Designing an antibody Fv against a DUF2282 domain-containing protein

This site on a DUF2282 domain-containing protein from Gammaproteobacteria poses a mixed chemical problem. Flexible, positively charged side chains lie beside a small hydrophobic patch and exposed strand backbone, and a binder has to accommodate all three. The structures and the effects on binding described here are computed predictions, not measurements.

Target sequence: MNLIKTAAAATLLIVSAGSFAAKPTSIVFKGNSETADGTPFAEYTVKCSNGKQMPLTAWDKRRKWCVGEASAENCEKKQIKAAKEACDAA

Starting design: VH: QVQLVQSGAEVKKPGASVKVSCKASGYTFTDYYAHWVRQAPGQGLEWMGYISIGSGETNYHQNFKDRVTMTRDTSISTAYMELSRLRSDDTAVYYCARSPDRPSKKFIFDPWGQGTTVTVSS VL: DIVMSQSPSSLSASVGDRVTITCKSSQSLYDEDDEADNLAWYQQKPGKSPKLLIYWASIRQSGVPDRFSGSGSGTDFTLTISSLQPEDFATYYCQQTLDLATFGQGTKLEIK

The two are predicted to dock like this:
Amino acid sequence: MNLIKTAAAATLLIVSAGSFAAKPTSIVFKGNSETADGTPFAEYTVKCSNGKQMPLTAWDKRRKWCVGEASAENCEKKQIKAAKEACDAA
Amino acid sequence: QVQLVQSGAEVKKPGASVKVSCKASGYTFTDYYAHWVRQAPGQGLEWMGYISIGSGETNYHQNFKDRVTMTRDTSISTAYMELSRLRSDDTAVYYCARSPDRPSKKFIFDPWGQGTTVTVSS
Amino acid sequence: DIVMSQSPSSLSASVGDRVTITCKSSQSLYDEDDEADNLAWYQQKPGKSPKLLIYWASIRQSGVPDRFSGSGSGTDFTLTISSLQPEDFATYYCQQTLDLATFGQGTKLEIK
Repeated sequence: MNLIKTAAAATLLIVSAGSFAAKPTSIVFKGNSETADGTPFAEYTVKCSNGKQMPLTAWDKRRKWCVGEASAENCEKKQIKAAKEACDAA
Repeated sequence: QVQLVQSGAEVKKPGASVKVSCKASGYTFTDYYAHWVRQAPGQGLEWMGYISIGSGETNYHQNFKDRVTMTRDTSISTAYMELSRLRSDDTAVYYCARSPDRPSKKFIFDPWGQGTTVTVSS
Repeated sequence: DIVMSQSPSSLSASVGDRVTITCKSSQSLYDEDDEADNLAWYQQKPGKSPKLLIYWASIRQSGVPDRFSGSGSGTDFTLTISSLQPEDFATYYCQQTLDLATFGQGTKLEIK
């Protein structure tokens, strides 16, 4: 006897909480480095709204921003776009 | 380590000019913009204009463009703002501030100099 | 110029309170090339220069405590201090970063 109170059906809506992408909340400089052939790059960490931390790599005096640790792939000209992409993958 | 250090306070009479300096350290000066922002006593922040350190390009707010000149000397990592034909209502604290270069040409100001008080009185 | 309006002009609050400050712009600060809102928040303590807190509407600057957060989009933005501390007594400014720079008039936060 509890069918009644259950508009449970109404709640059915157990919506997948995981359907929304995390968003960047901070972008933290970690340090400068170089590739084996001497190309300079900068390392950053993006903190995301889901608590995850994602690496970013900046190249060409911070004119190119790529998702990943020491990464030259998945790049954007703008830091904020790369940060959003990093948190989308979180 | 990144800092902007400004020249000292100035007292001027109406009609005079003032030139404020802003010395940068801890970063590659030519990769950034320098901005000037002023604050009259008890008032808010008023953006005056910028200079691109790398190119020397300037852009002045309409309220100042006939009286302000912004320059820089890259050999000593220093930006300058000169305001001419001073009036009593130019009494304010004048700040320099750095904004990032590409890829974010957005005017996000960090750091700020400590400020330079300019008093204009007869 | 893009006009920035802050509310309230001043407020008084106790340590531990949650405080919100709002900022409205005369036009959308969202830029499709950035895919982000061009809004920053600054803290200024008496006798000191402003300090950057938040940029891109919601990104916290390094060294800023996590009790500070920014939210909002388009023309309406909010700075939130989740648990007010004594050192948060200051004036807070929003700034549009979309087209040159324009500041709000400021919100003075006093500790009761």

Binder residues carry H: for the heavy chain or L: for the light chain, and target residues have no prefix. Numbering is sequential along each chain and follows no antibody scheme.

At the start, L:Ile59 in CDR-L2 rests against Pro24, Thr25, Ser26, Ile27 and Ile80, while L:Arg60 pairs its backbone with that of Thr25. L:Trp56 and L:Ala36 also touch Ile80. In CDR-L1, L:Asp34 forms a salt bridge with Lys78, and L:Glu35 meets Lys81 and Lys84. CDR-H3 places H:Pro103 against Lys78 and H:Arg102 near the similarly charged Arg63.

Trial 1. The mutations are H: threonine 28 to isoleucine, at a CDR-H1 position without stable target contact, and L: arginine 60 to tyrosine, at the backbone pairing with Thr25. Under this variant, interaction with the target is predicted to be disfavoured. The complex cannot be placed reliably, so contacts offer no explanation. The starting design remains the current lead.

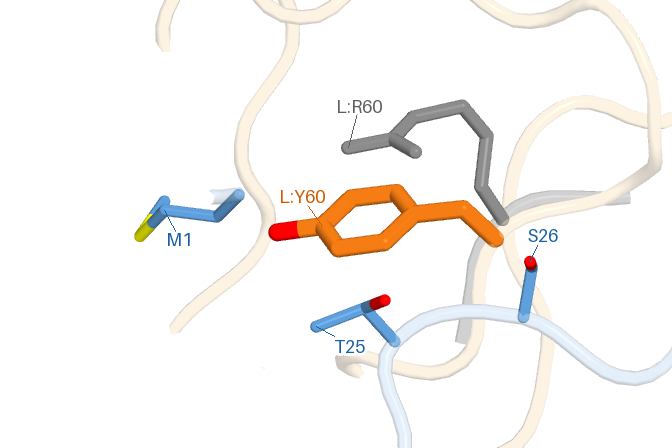
L: arginine 60 to tyrosine near Met1, Thr25 and Ser26, with the old side chain gray, the new one orange and target residues blue. Throughout, dashed lines are the polar contacts of just the one model drawn; the text goes by what most predictions agree on, which may be fewer bonds.

Trial 2. H: serine 104 to aspartate accompanies L: arginine 60 to tyrosine. The serine, in CDR-H3, has no regular partner, and the arginine bonds to the Thr25 backbone. The pair is predicted to help binding greatly and becomes the current lead. H:Asp104 lies against Lys78 and hydrogen-bonds to the Gln79 backbone. L:Tyr60 keeps the backbone bond and adds packing against Thr25, while L:Glu35 stops packing against Lys81. An acid beside a lysine and a ring covering the strand may both contribute.

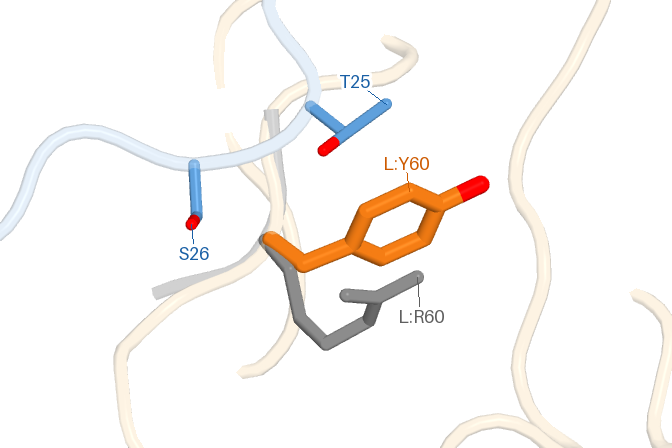
L: arginine 60 to tyrosine, shown with Thr25 and Ser26.

Trial 3. H: arginine 102 to aspartate replaces a CDR-H3 residue that now leans on Trp65 and hydrogen-bonds to Gln79 and the Arg62 backbone. After this mutation, the binder is expected to bind tighter, and the aspartate is carried forward. It only grazes those residues, but H:Asp104 gains a salt bridge with Lys78. Reversing a positive charge beside this basic surface seems to be worth more than the arginine's contacts.

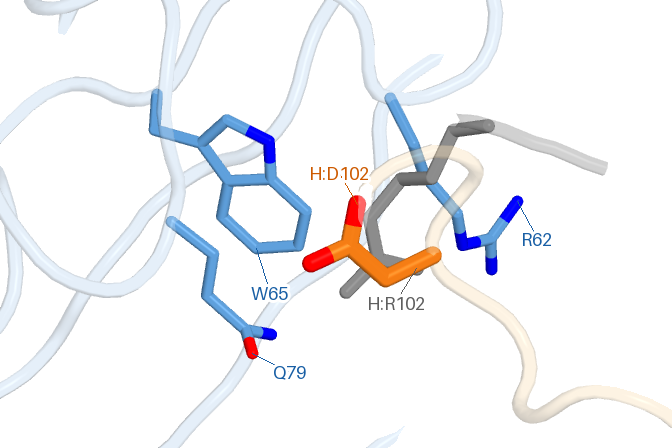
H: arginine 102 to aspartate with Arg62, Trp65 and Gln79, the old binder overlaid on the new pose.

Trial 4. CDR-L1 receives L: aspartate 34 to asparagine and L: alanine 36 to glycine. Both original residues touch Ile80, and the aspartate also lies against Lys78 in a salt bridge. Under this variant, the modelled interaction is disfavoured. The pose shifts, with L:Asn34 still touching Ile80 and making a backbone hydrogen bond to Lys84, but holding Lys78 only by a hydrogen bond. L:Gly36 merely brushes Lys84. The lost charge, the lost methyl group or both could be responsible.

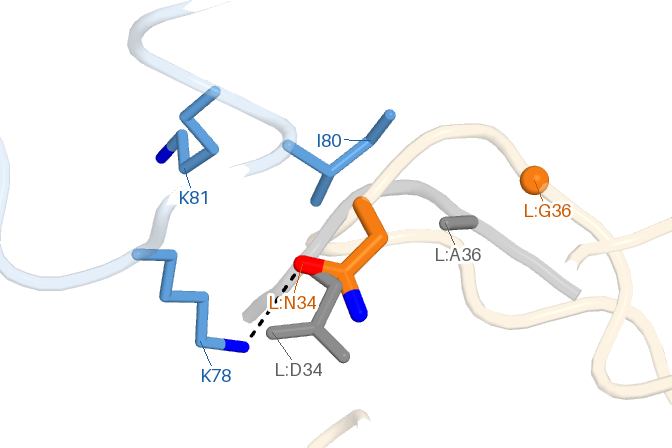
L: aspartate 34 to asparagine and L: alanine 36 to glycine, with Lys78, Ile80 and Lys81.

Trial 5. H: aspartate 102 to tryptophan is paired with L: aspartate 34 to tyrosine. The former aspartate skims Arg62, Trp65 and Gln79, and the latter engages Lys78 and Ile80. The pair is computed to hurt binding. The tryptophan settles against Arg62 and Trp65 and the tyrosine against Lys78 and Ile80. However, Lys78 loses its salt bridges to L:Asp34 and H:Asp104, and L:Asp33 loses a backbone hydrogen bond to Lys81. Aromatic packing apparently fails to replace charge pairing.

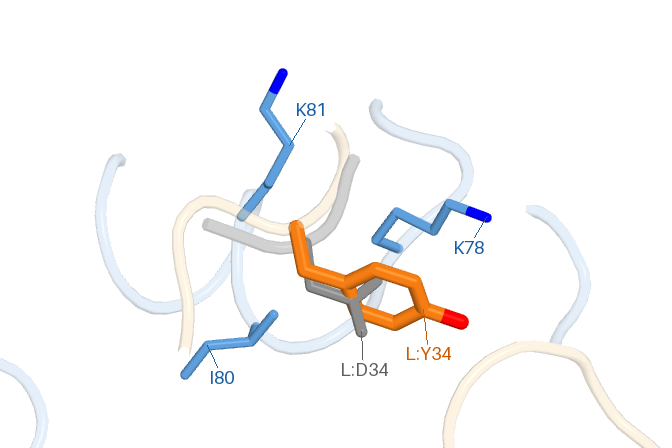
L: aspartate 34 to tyrosine beside Lys78, Ile80 and Lys81.

Trial 6. H: aspartate 104 to histidine changes a salt-bridge partner of Lys78, and L: tryptophan 56 to methionine changes the CDR-L2 ring covering Gln79 and Ile80. After these mutations, predicted binding is much looser. The histidine touches Lys78 without a salt bridge, the methionine reaches only Ile80, and L:Ala36 leaves Ile80. Weaker charge pairing and poorer coverage of the helix are both plausible causes.

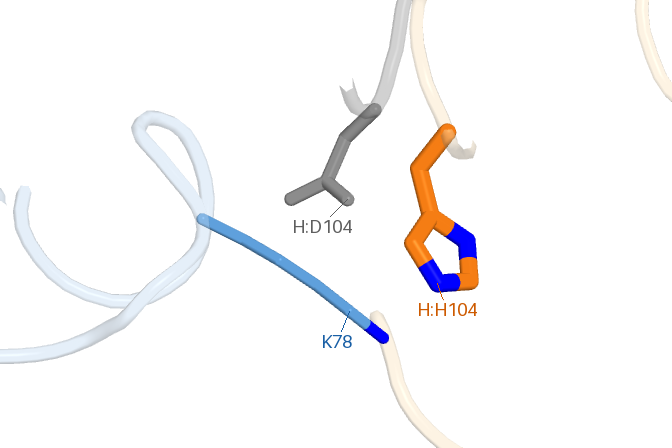
H: aspartate 104 to histidine with Lys78, the old binder overlaid on the new pose.

Trial 7. H: aspartate 104 to tyrosine and L: tyrosine 60 to asparagine alter residues that meet Lys78 and Thr25, respectively. Under this variant, interaction is predicted to be disfavoured. H:Tyr104 lies against Lys78 but cannot form a salt bridge, and L:Asn60 keeps only the backbone bond. The pose shifts, and L:Asp34 leaves Ile80. Either the missing acid or the missing ring at Thr25 may explain the loss.

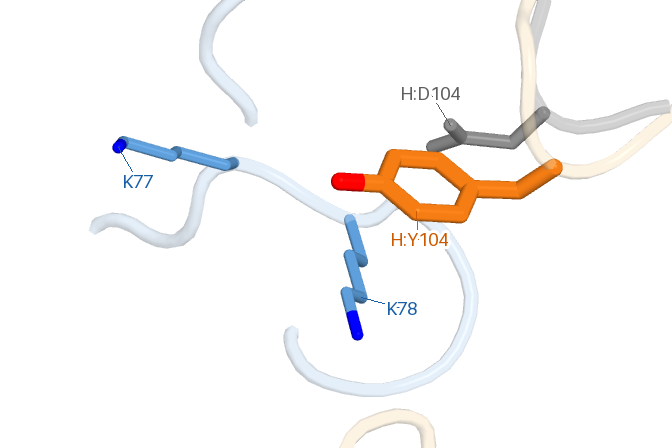
H: aspartate 104 to tyrosine with Lys77 and Lys78, the old binder overlaid on the new pose.

Trial 8. H: aspartate 102 to leucine comes with L: aspartate 34 to leucine, replacing the acid that skims Arg62, Trp65 and Gln79 and one that pairs with Lys78. The combination is predicted to hurt binding greatly. No dependable arrangement of the complex emerges, so the new contacts are unknown. Removing both acids may weaken attraction to the basic site.

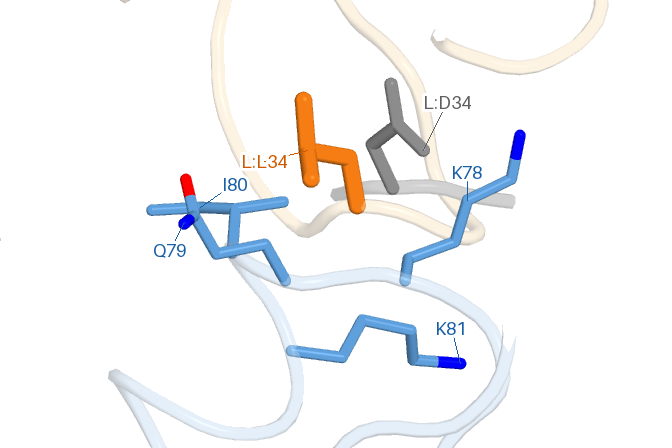
L: aspartate 34 to leucine with Lys78, Gln79, Ile80 and Lys81, the variant overlaid on the earlier design's pose.

Trial 9. H: aspartate 101 to isoleucine and H: aspartate 102 to isoleucine change CDR-H3 neighbours that make only faint contacts around Arg62. Afterwards, the binder is expected to bind far more loosely. H:Ile102 rests on Arg63, and H:Ile101 finds no lasting partner. H:Asp104 stops packing against Lys78, H:Lys105 loses its hydrogen bond to Gln79, and H:Lys106 approaches the like-charged Lys78. One or both acids probably help balance and position this lysine-bearing loop.

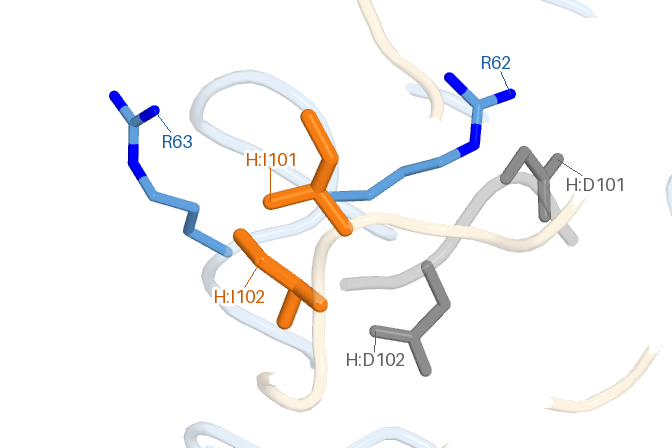
H: aspartates 101 and 102 to isoleucine with Arg62 and Arg63, the old binder overlaid on the new pose.

Trial 10. H: glycine 54 to aspartate, at a CDR-H2 position without stable contact, joins L: serine 58 to aspartate, where CDR-L2 brushes Pro24 and Thr25. The pair is computed to help binding and becomes the current lead. Neither residue gains contacts itself. Elsewhere, H:Asp31 forms a salt bridge with Arg62, and H:Asp101 gains a salt bridge and a backbone hydrogen bond with Arg63. The benefit appears indirect, perhaps through longer-range electrostatics or loop positioning.

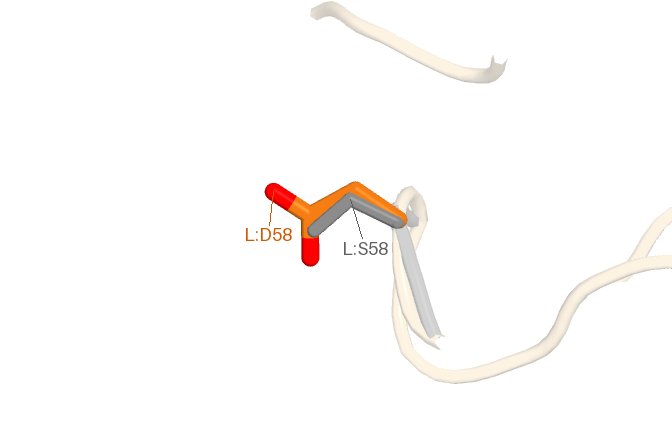
L: serine 58 to aspartate, with no target residue near enough to draw.

Trial 11. L: tyrosine 55 to phenylalanine removes a hydroxyl from a framework residue grazing Ile27, while L: aspartate 58 to serine restores the original residue near Pro24 and Thr25. Under this variant, the modelled interaction is strongly disfavoured. L:Phe55 has no consistent contact, L:Ser58 just reaches Thr25, and H:Asp101 loses its backbone bond to Arg63. These small changes do not readily explain so large a drop.

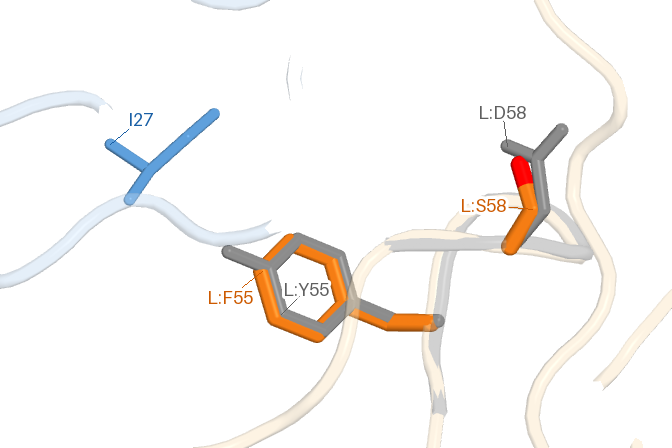
L: aspartate 58 to serine and L: tyrosine 55 to phenylalanine, with Ile27.

Trial 12. L: asparagine 38 to aspartate adds an acid at a CDR-L1 position with no regular target partner. It is predicted neither to help nor to hurt binding appreciably and is not kept. The aspartate also finds no partner, which suggests that the value of extra negative charge depends on its location.

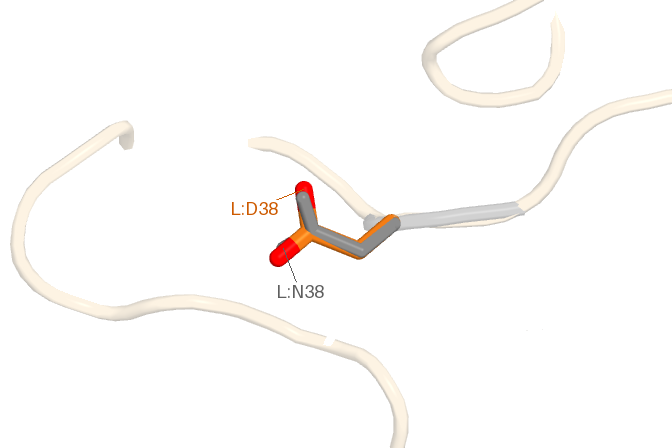
L: asparagine 38 to aspartate, with no target residue near enough to draw.

Trial 13. H: threonine 28 to isoleucine is combined with H: isoleucine 53 to leucine. The threonine now lightly touches Asn32, while the CDR-H2 isoleucine lacks stable contact. After these mutations, the binder is expected to bind about as before, and the current lead stands. Contacts at both positions are unchanged, so they seem peripheral enough to tolerate these substitutions.

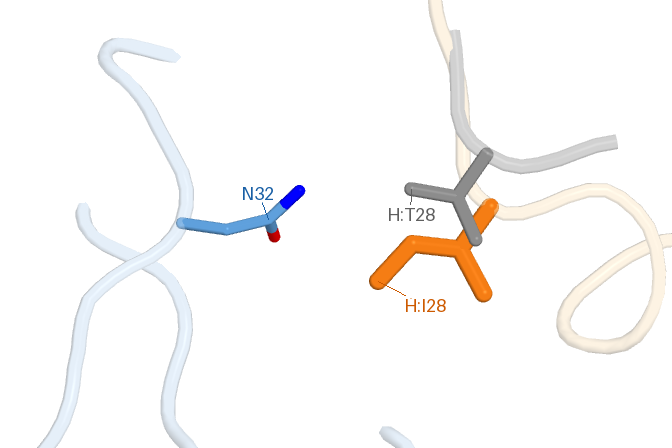
H: threonine 28 to isoleucine beside Asn32.

Trial 14. L: aspartate 31 to arginine reverses the charge of a CDR-L1 residue that only skims Lys78. Under this variant, the predicted interaction is essentially unaffected, and the mutation is not kept. The arginine makes no persistent contact and can presumably point into solvent, away from the lysine.

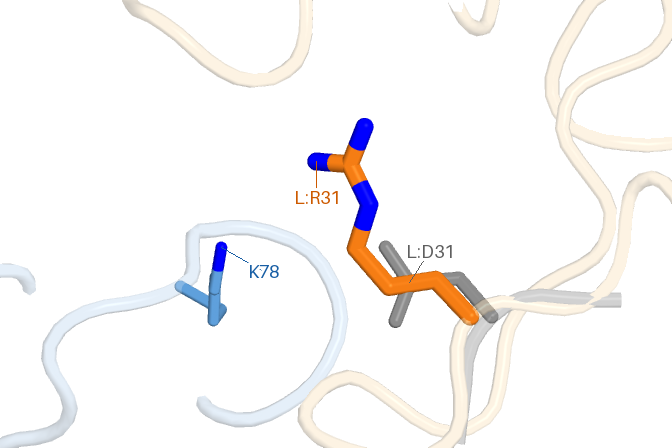
L: aspartate 31 to arginine, shown with Lys78.

Trial 15. L: aspartate 58 to alanine removes the carboxylate at the fringe of Pro24 and Thr25. The mutation is computed to hurt binding. Alanine keeps the same faint contacts, yet H:Asp101 loses its salt bridge and backbone bond with Arg63. This single change suggests that L:Asp58 supports the interface indirectly, possibly by influencing how the Fv sits on the target.

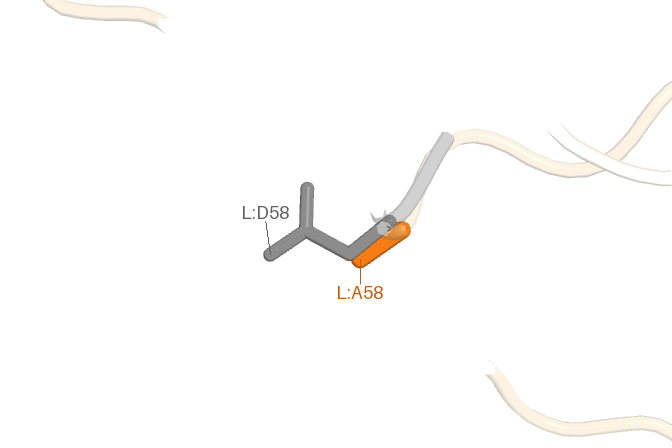
L: aspartate 58 to alanine, with no target residue near enough to draw.

Trial 16. H: lysine 105 to threonine shortens a CDR-H3 residue hydrogen-bonded to Gln79, and L: tyrosine 60 to histidine changes the ring against Thr25. After these mutations, predicted binding is looser. The threonine scarcely reaches Gln79, and the histidine keeps the backbone bond without the packing. H:Asp102 gains packing against Arg62 and L:Tyr55 hydrogen-bonds to the Ile27 backbone, but these gains apparently do not cover the losses.

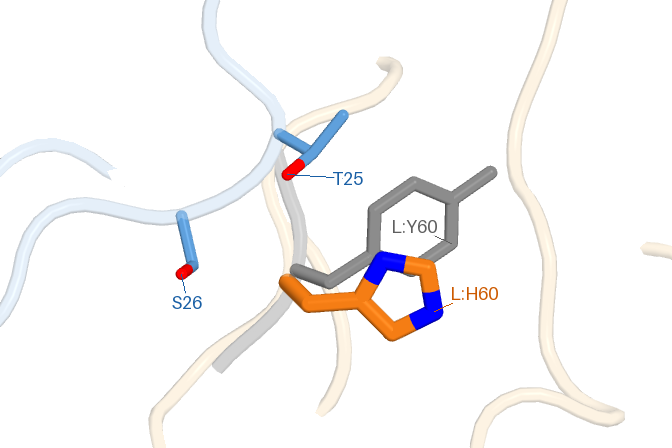
L: tyrosine 60 to histidine beside Thr25 and Ser26.

Trial 17. H: aspartate 102 to methionine, at a position now brushing Arg63, Trp65 and Gln79, accompanies L: tyrosine 60 to histidine at Thr25. The pair is predicted to hurt binding greatly. Methionine only grazes Arg62 and Trp65, and histidine trades packing for a further hydrogen bond to the Thr25 backbone. The bonds from H:Lys105 to Gln79 and from L:Asp33 to Lys81 disappear. Losing the acid may compound the loss of tyrosine packing, though neither change is isolated.

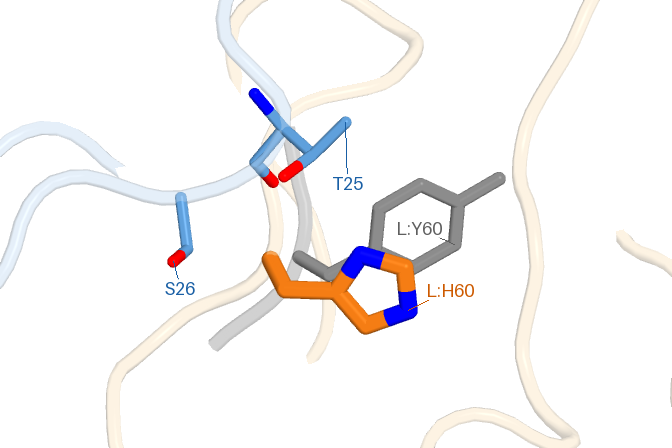
L: tyrosine 60 to histidine, shown with Thr25 and Ser26.

The best design overall comes from trial 10 and is predicted to bind far better than the start, with a confidently modelled interface. It carries H: glycine 54, arginine 102 and serine 104 each to aspartate, L: serine 58 to aspartate and L: arginine 60 to tyrosine.

Final design: VH: QVQLVQSGAEVKKPGASVKVSCKASGYTFTDYYAHWVRQAPGQGLEWMGYISIDSGETNYHQNFKDRVTMTRDTSISTAYMELSRLRSDDTAVYYCARSPDDPDKKFIFDPWGQGTTVTVSS VL: DIVMSQSPSSLSASVGDRVTITCKSSQSLYDEDDEADNLAWYQQKPGKSPKLLIYWADIYQSGVPDRFSGSGSGTDFTLTISSLQPEDFATYYCQQTLDLATFGQGTKLEIK

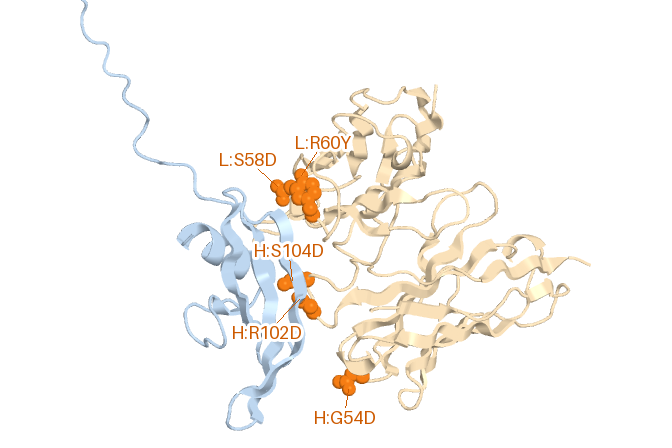
The whole final complex, with the target pale blue, the binder pale orange and side chains that differ from the start as orange spheres.

The predictions favour a binder that places acids against this target's basic residues: H:Asp104 and L:Asp34 at Lys78, H:Asp101 at Arg63 and H:Asp31 at Arg62. Single mutations also support H:Asp102 over arginine and L:Asp58 over alanine, although both make little direct contact. The separate contribution of H:Asp54 is unknown. Placement appears to matter more than net charge, since the charge changes at L:Asp31 and L:Asn38 have little predicted effect.

Alongside those acids, the favoured interface has aliphatic L:Ile59 between Pro24, the adjoining strand and Ile80, aromatic L:Trp56 over Gln79 and Ile80, and L:Tyr60 combining packing with a backbone bond at Thr25. H:Lys105 hydrogen-bonds to Gln79, while L:Asp33 and L:Glu35 make backbone bonds to Lys81 and Lys84. Mostly on the evidence of paired mutations, the predictions favour keeping the large CDR-L2 rings and avoiding neutral, aromatic or aliphatic replacements for L:Asp34 and the target-facing acids of CDR-H3, even where a replacement adds packing.